Scientist: Which surface of the target does this nanobody cover?

Colleague: A partly hydrophobic helical face and neighbouring loops and strands of a Roadblock/LAMTOR2 domain-containing protein from Gemmatimonas. Every structure and binding outcome here is computed, not measured.

Scientist: I'll number each chain sequentially. Mutations are always in the nanobody, and the residues they contact are the target's.

Target: MATIRDLVNTLRRRDGVDAAVVLGRDGLLIDGTASDALDAEGLAAHVPPMALAAVEMGFAAQRGDFGLMVLEYSRGSVIVTSLSSDAFLLVLLQPEANLATLLYELRRHRAQLSALV

Starting nanobody: QVKLEESGGGSVQAGGSLRLSCAASGHISRLTVVGWFRQVPGKEREGVARIIVTSGTTWYADSVRDRFTISQDNAKNTVYLQMNSLKLEDTAIYYCTLKDVYAGSEVSNYKVWGQGTQVTVSS

Structure prediction before any mutation:
Amino acid sequence: MATIRDLVNTLRRRDGVDAAVVLGRDGLLIDGTASDALDAEGLAAHVPPMALAAVEMGFAAQRGDFGLMVLEYSRGSVIVTSLSSDAFLLVLLQPEANLATLLYELRRHRAQLSALV
Amino acid sequence: QVKLEESGGGSVQAGGSLRLSCAASGHISRLTVVGWFRQVPGKEREGVARIIVTSGTTWYADSVRDRFTISQDNAKNTVYLQMNSLKLEDTAIYYCTLKDVYAGSEVSNYKVWGQGTQVTVSS
């Protein structure tokens, strides 16, 4: 992967990924795509408040820095991960998507992902 | 640009108390963590206490938990470190600093530092 666009495209090609969005700390879309029924900019805007809550939990629980969260819903999952102090990645998954494999890939490639932003 | 100025340091006998102040000049965003670090000459800076500016959520190093309290007064743009039951090993230069809330806790992520205030604890 050489660009943020390449990351988004790679994620969107995975089975069951119906959104892949990179956004700044202000909630504004940097790059991303989502299925026709979804609003990528609207999705991005929700991320910073969620990330702040995760940072707060890390403080209160003395668990250190926020890296990644997975939210499981009745109709799929959402992954939010930090790319840097300035950017986040949001991935939306259908219920049949292989969550475990994606998490492994994201963790394995964290340094390369951080370099994109 | 934000500038930070520490005050309130000094000499105190073991078991005593001091209150450090960190006054900020300029705007501190709601998405800021303010922290206190301390440094003994020849050693690396160590984190002491942190506060998330708007929520007031705090973190303390194990060595100071239950003895030190970090707090803020947003009207005065000031963060405080109340140090109680001081020990000889608390002797150090204390620095106030800040980072973005989303940045990790490594020293390199703290970009603005005060000049420091000396705390000396004697027996």

The first round is Arg50Tyr/Tyr102Gly. Arg50, in CDR2, rests on Phe59. Tyr102, in CDR3, contacts Arg25, Ala51, Leu52, Ser85 and Phe88 and hydrogen-bonds to Pro48's backbone. Is the change neutral for binding?

Colleague: No, it's predicted to be very detrimental, with no reliable docking. Losing that well-surrounded ring is a plausible cause, though Tyr50 may contribute.

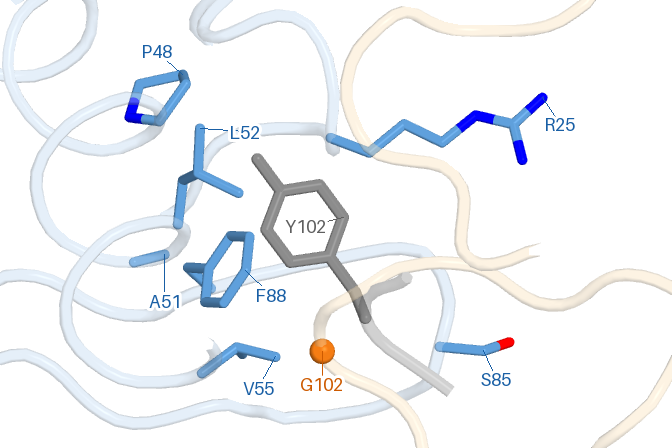
Tyr102Gly, with the old side chain gray, the new orange and target residues, including Pro48 and Leu52, blue. Dashes in these pictures mark polar contacts in a single prediction; only those that persist from model to model count as bonds in the text.

Scientist: Asp100Gly/Tyr102Phe removes CDR3's salt bridge to Arg25 and the tyrosine's hydroxyl. Is complex formation favoured or disfavoured?

Colleague: Neither, in the prediction, so the parent, our best design so far, stays. Gly100 makes no steady contact, while Phe102 fills much the same pocket, suggesting the ring matters most.

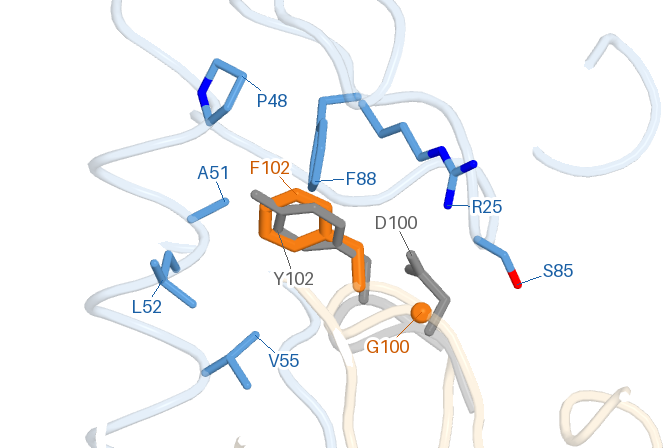
Asp100Gly/Tyr102Phe near the target's Arg25 and Phe88.

Scientist: Does Ser55Gly/Tyr102Trp improve or worsen binding? Ser55 hydrogen-bonds to Glu56, and Tyr102 occupies that pocket.

Colleague: It worsens predicted binding. Trp102 reaches Val55, but Gly55 only grazes Glu56. The nanobody's Thr57 also loses its bond to Glu56, and its Val101 leaves Leu52. The larger ring may displace its neighbours.

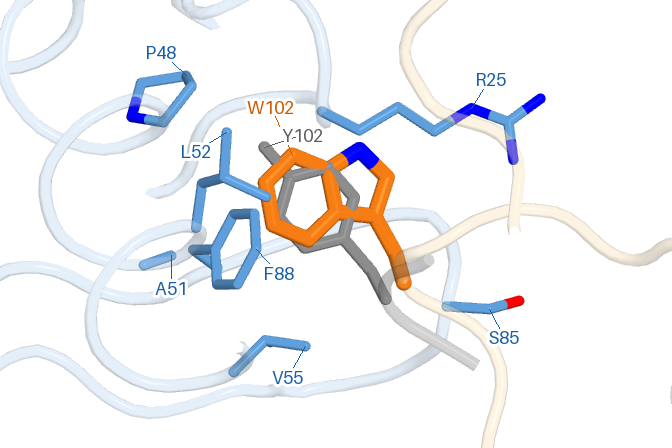
Tyr102Trp beside the target's Leu52 and Val55.

Scientist: Is Tyr102Phe alone neutral, given the hydroxyl's bond to Pro48?

Colleague: Yes, it's predicted neutral, and the parent stands. Phe102 keeps the packing and lies against Pro48, so that hydrogen bond seems dispensable.

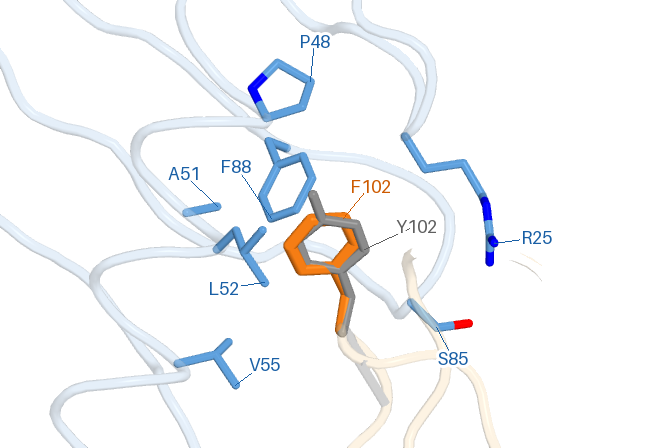
Tyr102Phe beside the target's Pro48 and Ala51.

Scientist: In CDR2, Ile52 lies against Glu56 and Phe59, and Thr57 bonds to Glu56. Does Ile52Gly/Thr57Arg favour the complex?

Colleague: It's strongly disfavoured in the model, which finds no convincing pose. Glycine may leave Phe59 uncovered, or arginine may crowd it.

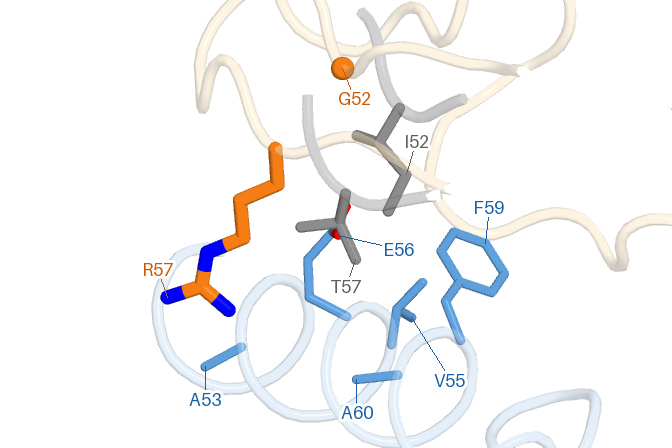
Ile52Gly/Thr57Arg near the target's Glu56 and Phe59.

Scientist: What about Thr54Arg/Trp59Gln, also in CDR2? Thr54 has no steady contact, and Trp59 leans on Phe59 and Gln62. Better or worse?

Colleague: Better predicted binding, making this the new parent. Arg54 reaches Leu52, Gln59 still touches the target's Phe59, and the nanobody's Thr58 gains a backbone hydrogen bond to Gln62. Arginine's long stem may add useful packing, but neither mutation is isolated.

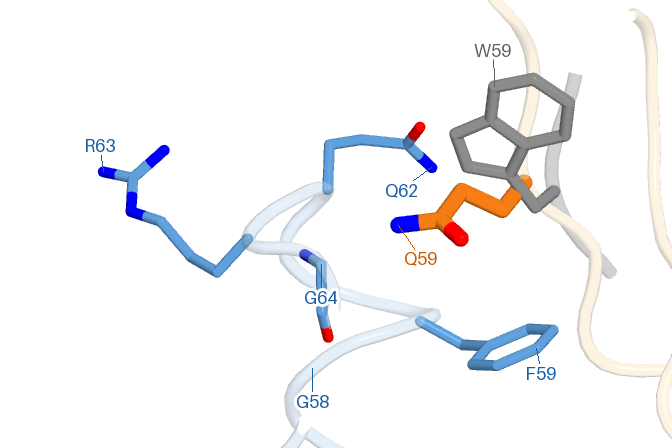
Trp59Gln beside the target's Phe59 and Gln62.

Scientist: Is Thr57Ile/Asp100Ser neutral? Thr57 bonds to Glu56 and touches Phe59 and Ala60, while Asp100 pairs with Arg25.

Colleague: No, it's predicted to be detrimental. Ile57 packs against the same residues without the bond, and Ser100 hardly reaches Arg25. The nanobody's Ser105 loses a hydrogen bond to Asp65, though salt bridges form elsewhere. Since losing Asp100 was tolerated earlier, the cause is unclear.

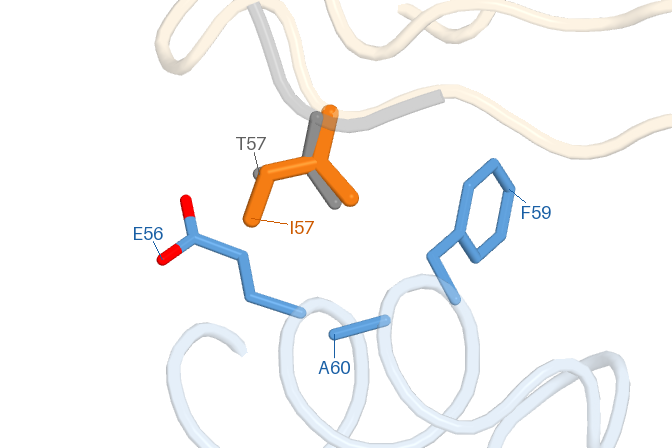
Thr57Ile against the target's Glu56, Phe59 and Ala60.

Scientist: Thr58 binds Gln62 through its backbone. Is the complex favoured or disfavoured by Thr58Ala?

Colleague: Favoured, by prediction, and it becomes the parent. The backbone bond survives, and the nanobody's Gln59 now packs against Gln62, although its Arg65 stops bonding there. A smaller side chain may let this stretch settle better.

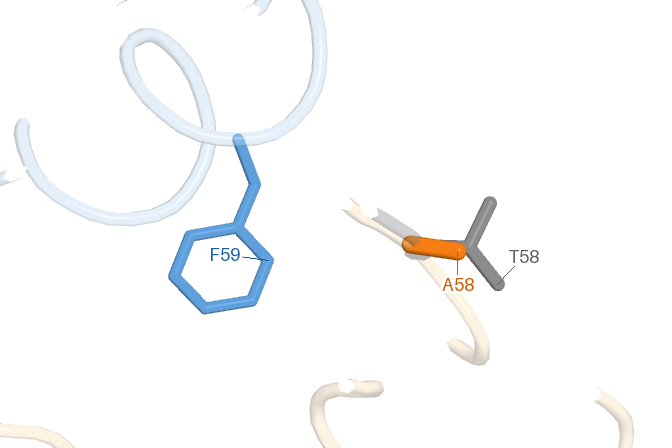
Thr58Ala near the target's Phe59.

Scientist: Leu31 in CDR1 and Val101 in CDR3 both touch Leu52. Does Leu31Glu/Val101Tyr improve or worsen binding?

Colleague: It greatly worsens predicted binding. Glu31 turns to a salt bridge with Arg25. Tyr101 still touches Leu52, but the nanobody's Tyr102 no longer does. New charge pairs apparently can't replace that hydrophobic cover.

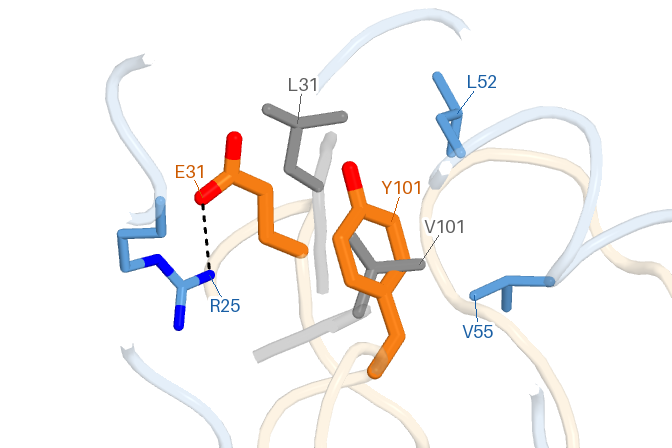
Leu31Glu/Val101Tyr near the target's Arg25 and Leu52.

Scientist: Ala58 also holds Gln62 by its backbone. Is Ala58Leu neutral?

Colleague: No, the model finds it detrimental. That bond remains, but the nanobody's Gln59 loses its packing on Gln62, and its Arg50 loses a salt bridge to Asp65. Bulk here probably shifts the neighbours.

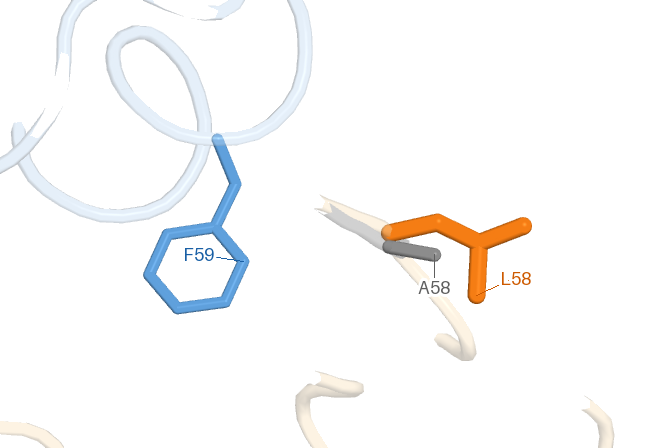
Ala58Leu near the target's Phe59.

Scientist: Ile52 covers Glu56 and Phe59, while Gly104 in CDR3 just brushes Asp65. Does Ile52Val/Gly104Ala favour complex formation?

Colleague: It's predicted to be strongly disfavoured. Both positions keep their partners, but the nanobody's Thr57 loses its bond to Glu56 and its Ala103 leaves Ser85. These contacts don't readily explain so large a drop.

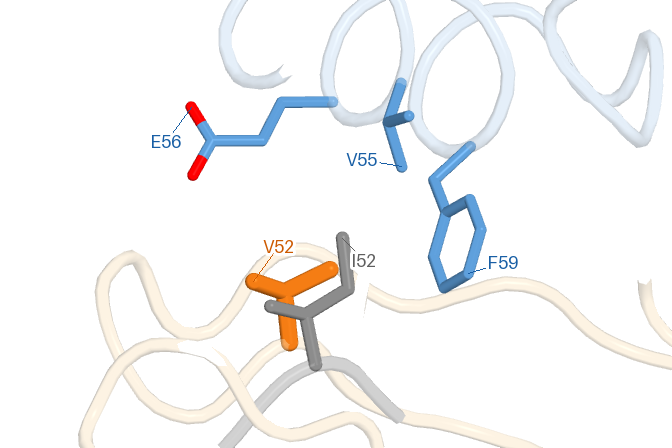
Ile52Val beside the target's Glu56 and Phe59.

Scientist: And Gln59Trp/Gly104Ser, better or worse? Gln59 touches Phe59 and Gln62 and bonds to Gly58's backbone, while Gly104 skims Asp65.

Colleague: Neither; predicted binding looks unchanged, so the parent stays. Trp59 keeps the packing without the bond, and Ser104 meets Asp65 as the nanobody's Arg50 loses its salt bridge there. Gains and losses may cancel.

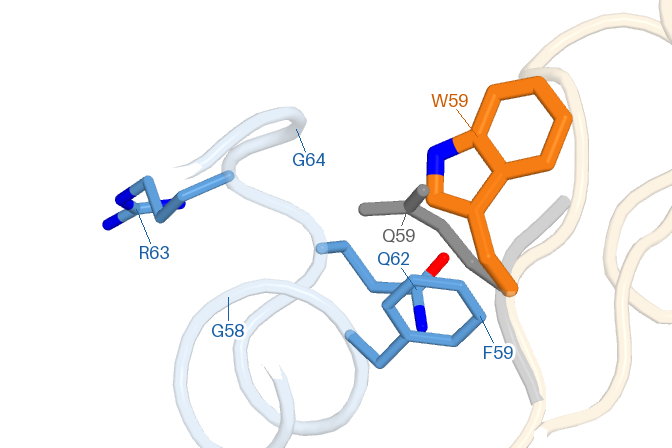
Gln59Trp beside the target's Gly58, Phe59 and Gln62.

Scientist: Is Leu31Gly neutral, with Leu31 resting on Leu52?

Colleague: No, it's computed to be detrimental. Gly31 has no lasting contact, which suggests the leucine's hydrophobic packing counts.

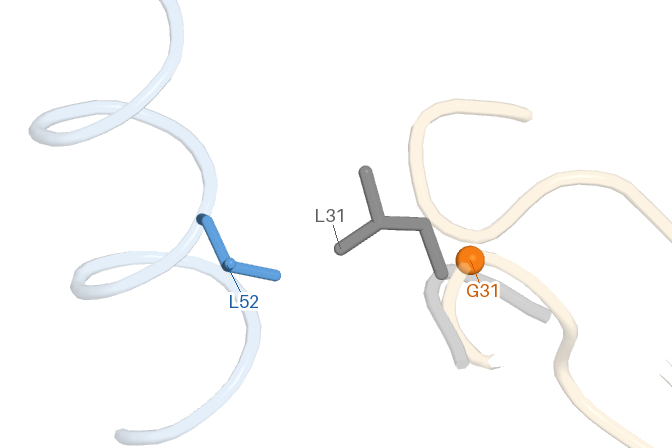
Leu31Gly beside the target's Leu52.

Scientist: Leu31Gln/Tyr102Lys changes that leucine and the ring in the pocket by Pro48. Is the complex favoured?

Colleague: Strongly disfavoured, with no dependable predicted pose. Polar side chains probably suit Leu52 poorly, and lysine would bring positive charge near Arg25.

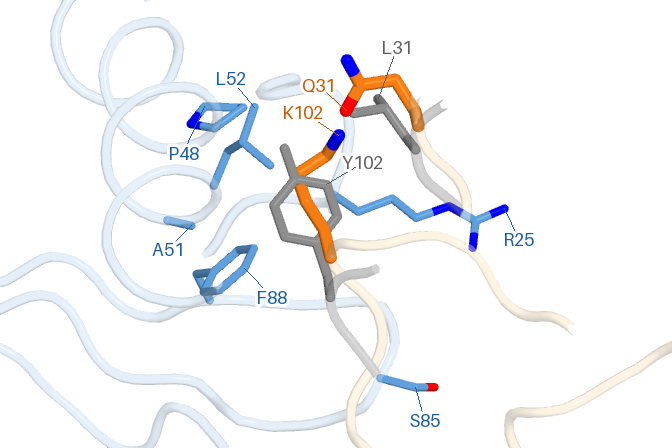
Leu31Gln/Tyr102Lys near the target's Arg25 and Leu52.

Scientist: Tyr102 touches Arg25, Pro48, Ala51, Leu52 and Phe88. Does Tyr102Val improve or worsen binding?

Colleague: It greatly worsens predicted binding, despite new hydrogen bonds elsewhere. Val102 loses Pro48 while keeping the others. Hydrophobicity alone seems insufficient without the ring's reach.

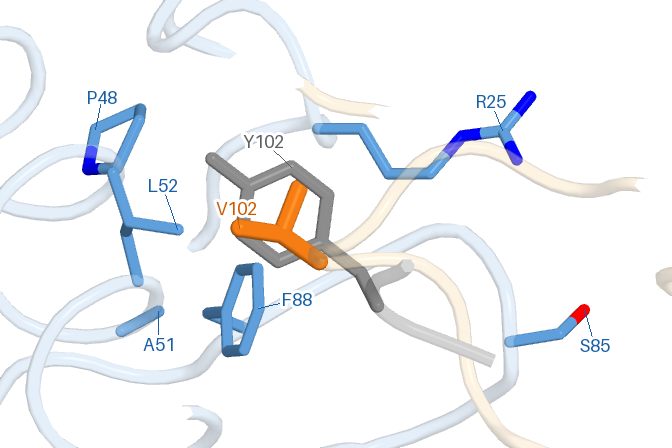
Tyr102Val among the target's Pro48, Leu52 and Phe88.

Scientist: Is Arg50Gln/Thr57Ile neutral? Arg50 touches Phe59 and pairs with Asp65. Thr57 bonds to Glu56 and touches Phe59 and Ala60.

Colleague: No, it's predicted to be beneficial, and becomes the parent. Gln50 stays on Phe59, Ile57 covers Glu56, Phe59 and Ala60, and the nanobody's Gln59 bonds to Gly64's backbone. Better packing may outweigh the lost polar bonds, but Ile57 also appeared in a losing pair, so credit is uncertain.

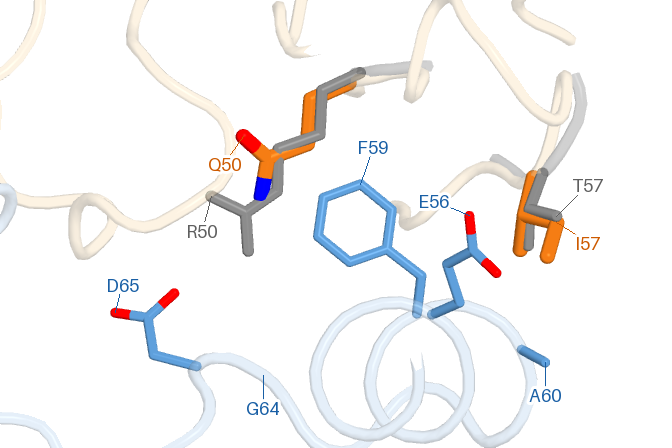
Arg50Gln/Thr57Ile near the target's Phe59 and Asp65.

Scientist: Leu31 and Val101 still share Leu52. Is the complex favoured or disfavoured by Leu31Val/Val101Gly?

Colleague: Heavily disfavoured, the model says. Val31 scarcely reaches Leu52, and Gly101 only grazes Val55. Shortening both probably leaves the helix poorly covered.

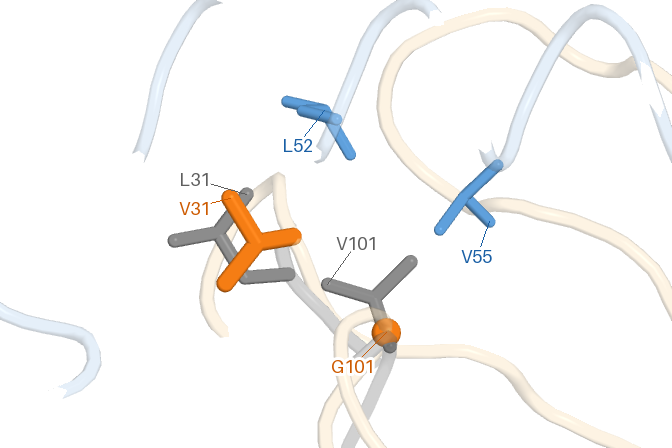
Leu31Val/Val101Gly near the target's Leu52 and Val55.

Scientist: Does Arg54Phe/Tyr102Trp improve or worsen binding? Arg54 touches Leu52 and now pairs with Glu56, while Tyr102 fills its pocket.

Colleague: Predicted binding is far worse. Phe54 keeps Leu52 but loses the salt bridge. Trp102 stays in the pocket without bonding to Pro48, and the nanobody's Ala103 leaves Ser85. Lost charge or excess bulk could be responsible.

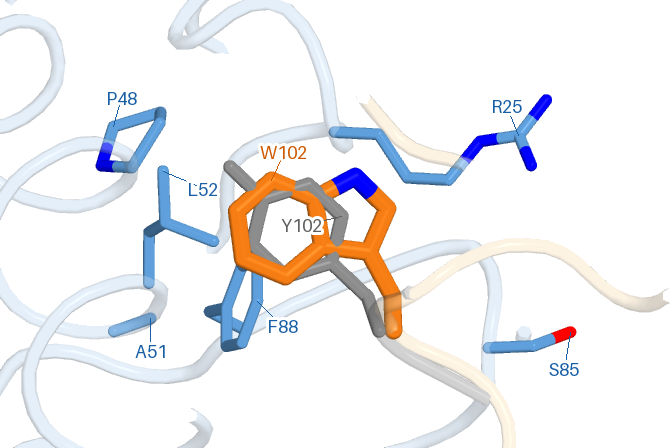
Tyr102Trp among the target's Pro48, Ser85 and Phe88.

Scientist: Which design is best overall?

Colleague: The one carrying Arg50Gln/Thr54Arg/Thr57Ile/Thr58Ala/Trp59Gln, all in CDR2. Its interface is confidently modelled, and its predicted binding is far better than the start's.

Final nanobody: QVKLEESGGGSVQAGGSLRLSCAASGHISRLTVVGWFRQVPGKEREGVAQIIVRSGIAQYADSVRDRFTISQDNAKNTVYLQMNSLKLEDTAIYYCTLKDVYAGSEVSNYKVWGQGTQVTVSS

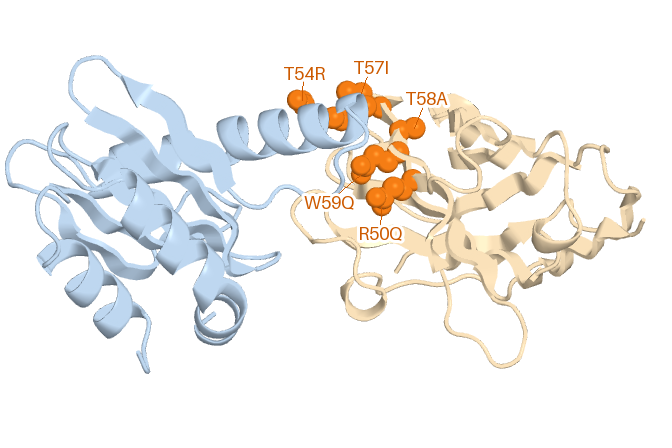
The final complex, with the target pale blue, the nanobody pale orange and mutated side chains as orange spheres.

Scientist: So what does this target want from a binder?

Colleague: The predictions favour tyrosine or phenylalanine at nanobody position 102, in the pocket formed by the target's Arg25, Pro48, Ala51, Leu52 and Phe88. They favour hydrophobic cover of the target's Leu52 by Leu31 and Val101, with Arg54 alongside pairing with the target's Glu56. The target's Phe59 is best served by the nanobody's Val33, Gln50, Ile52, Ile57 and Gln59 together. Nanobody position 58 does best small, its backbone bonding to the target's Gln62.

They disfavour bulk at 58, shrinking Leu31 or Tyr102, and trading hydrophobic packing for charge pairs. Tryptophan at 102 and smaller residues at 52 or 101 also look risky, though those appear only in paired mutations.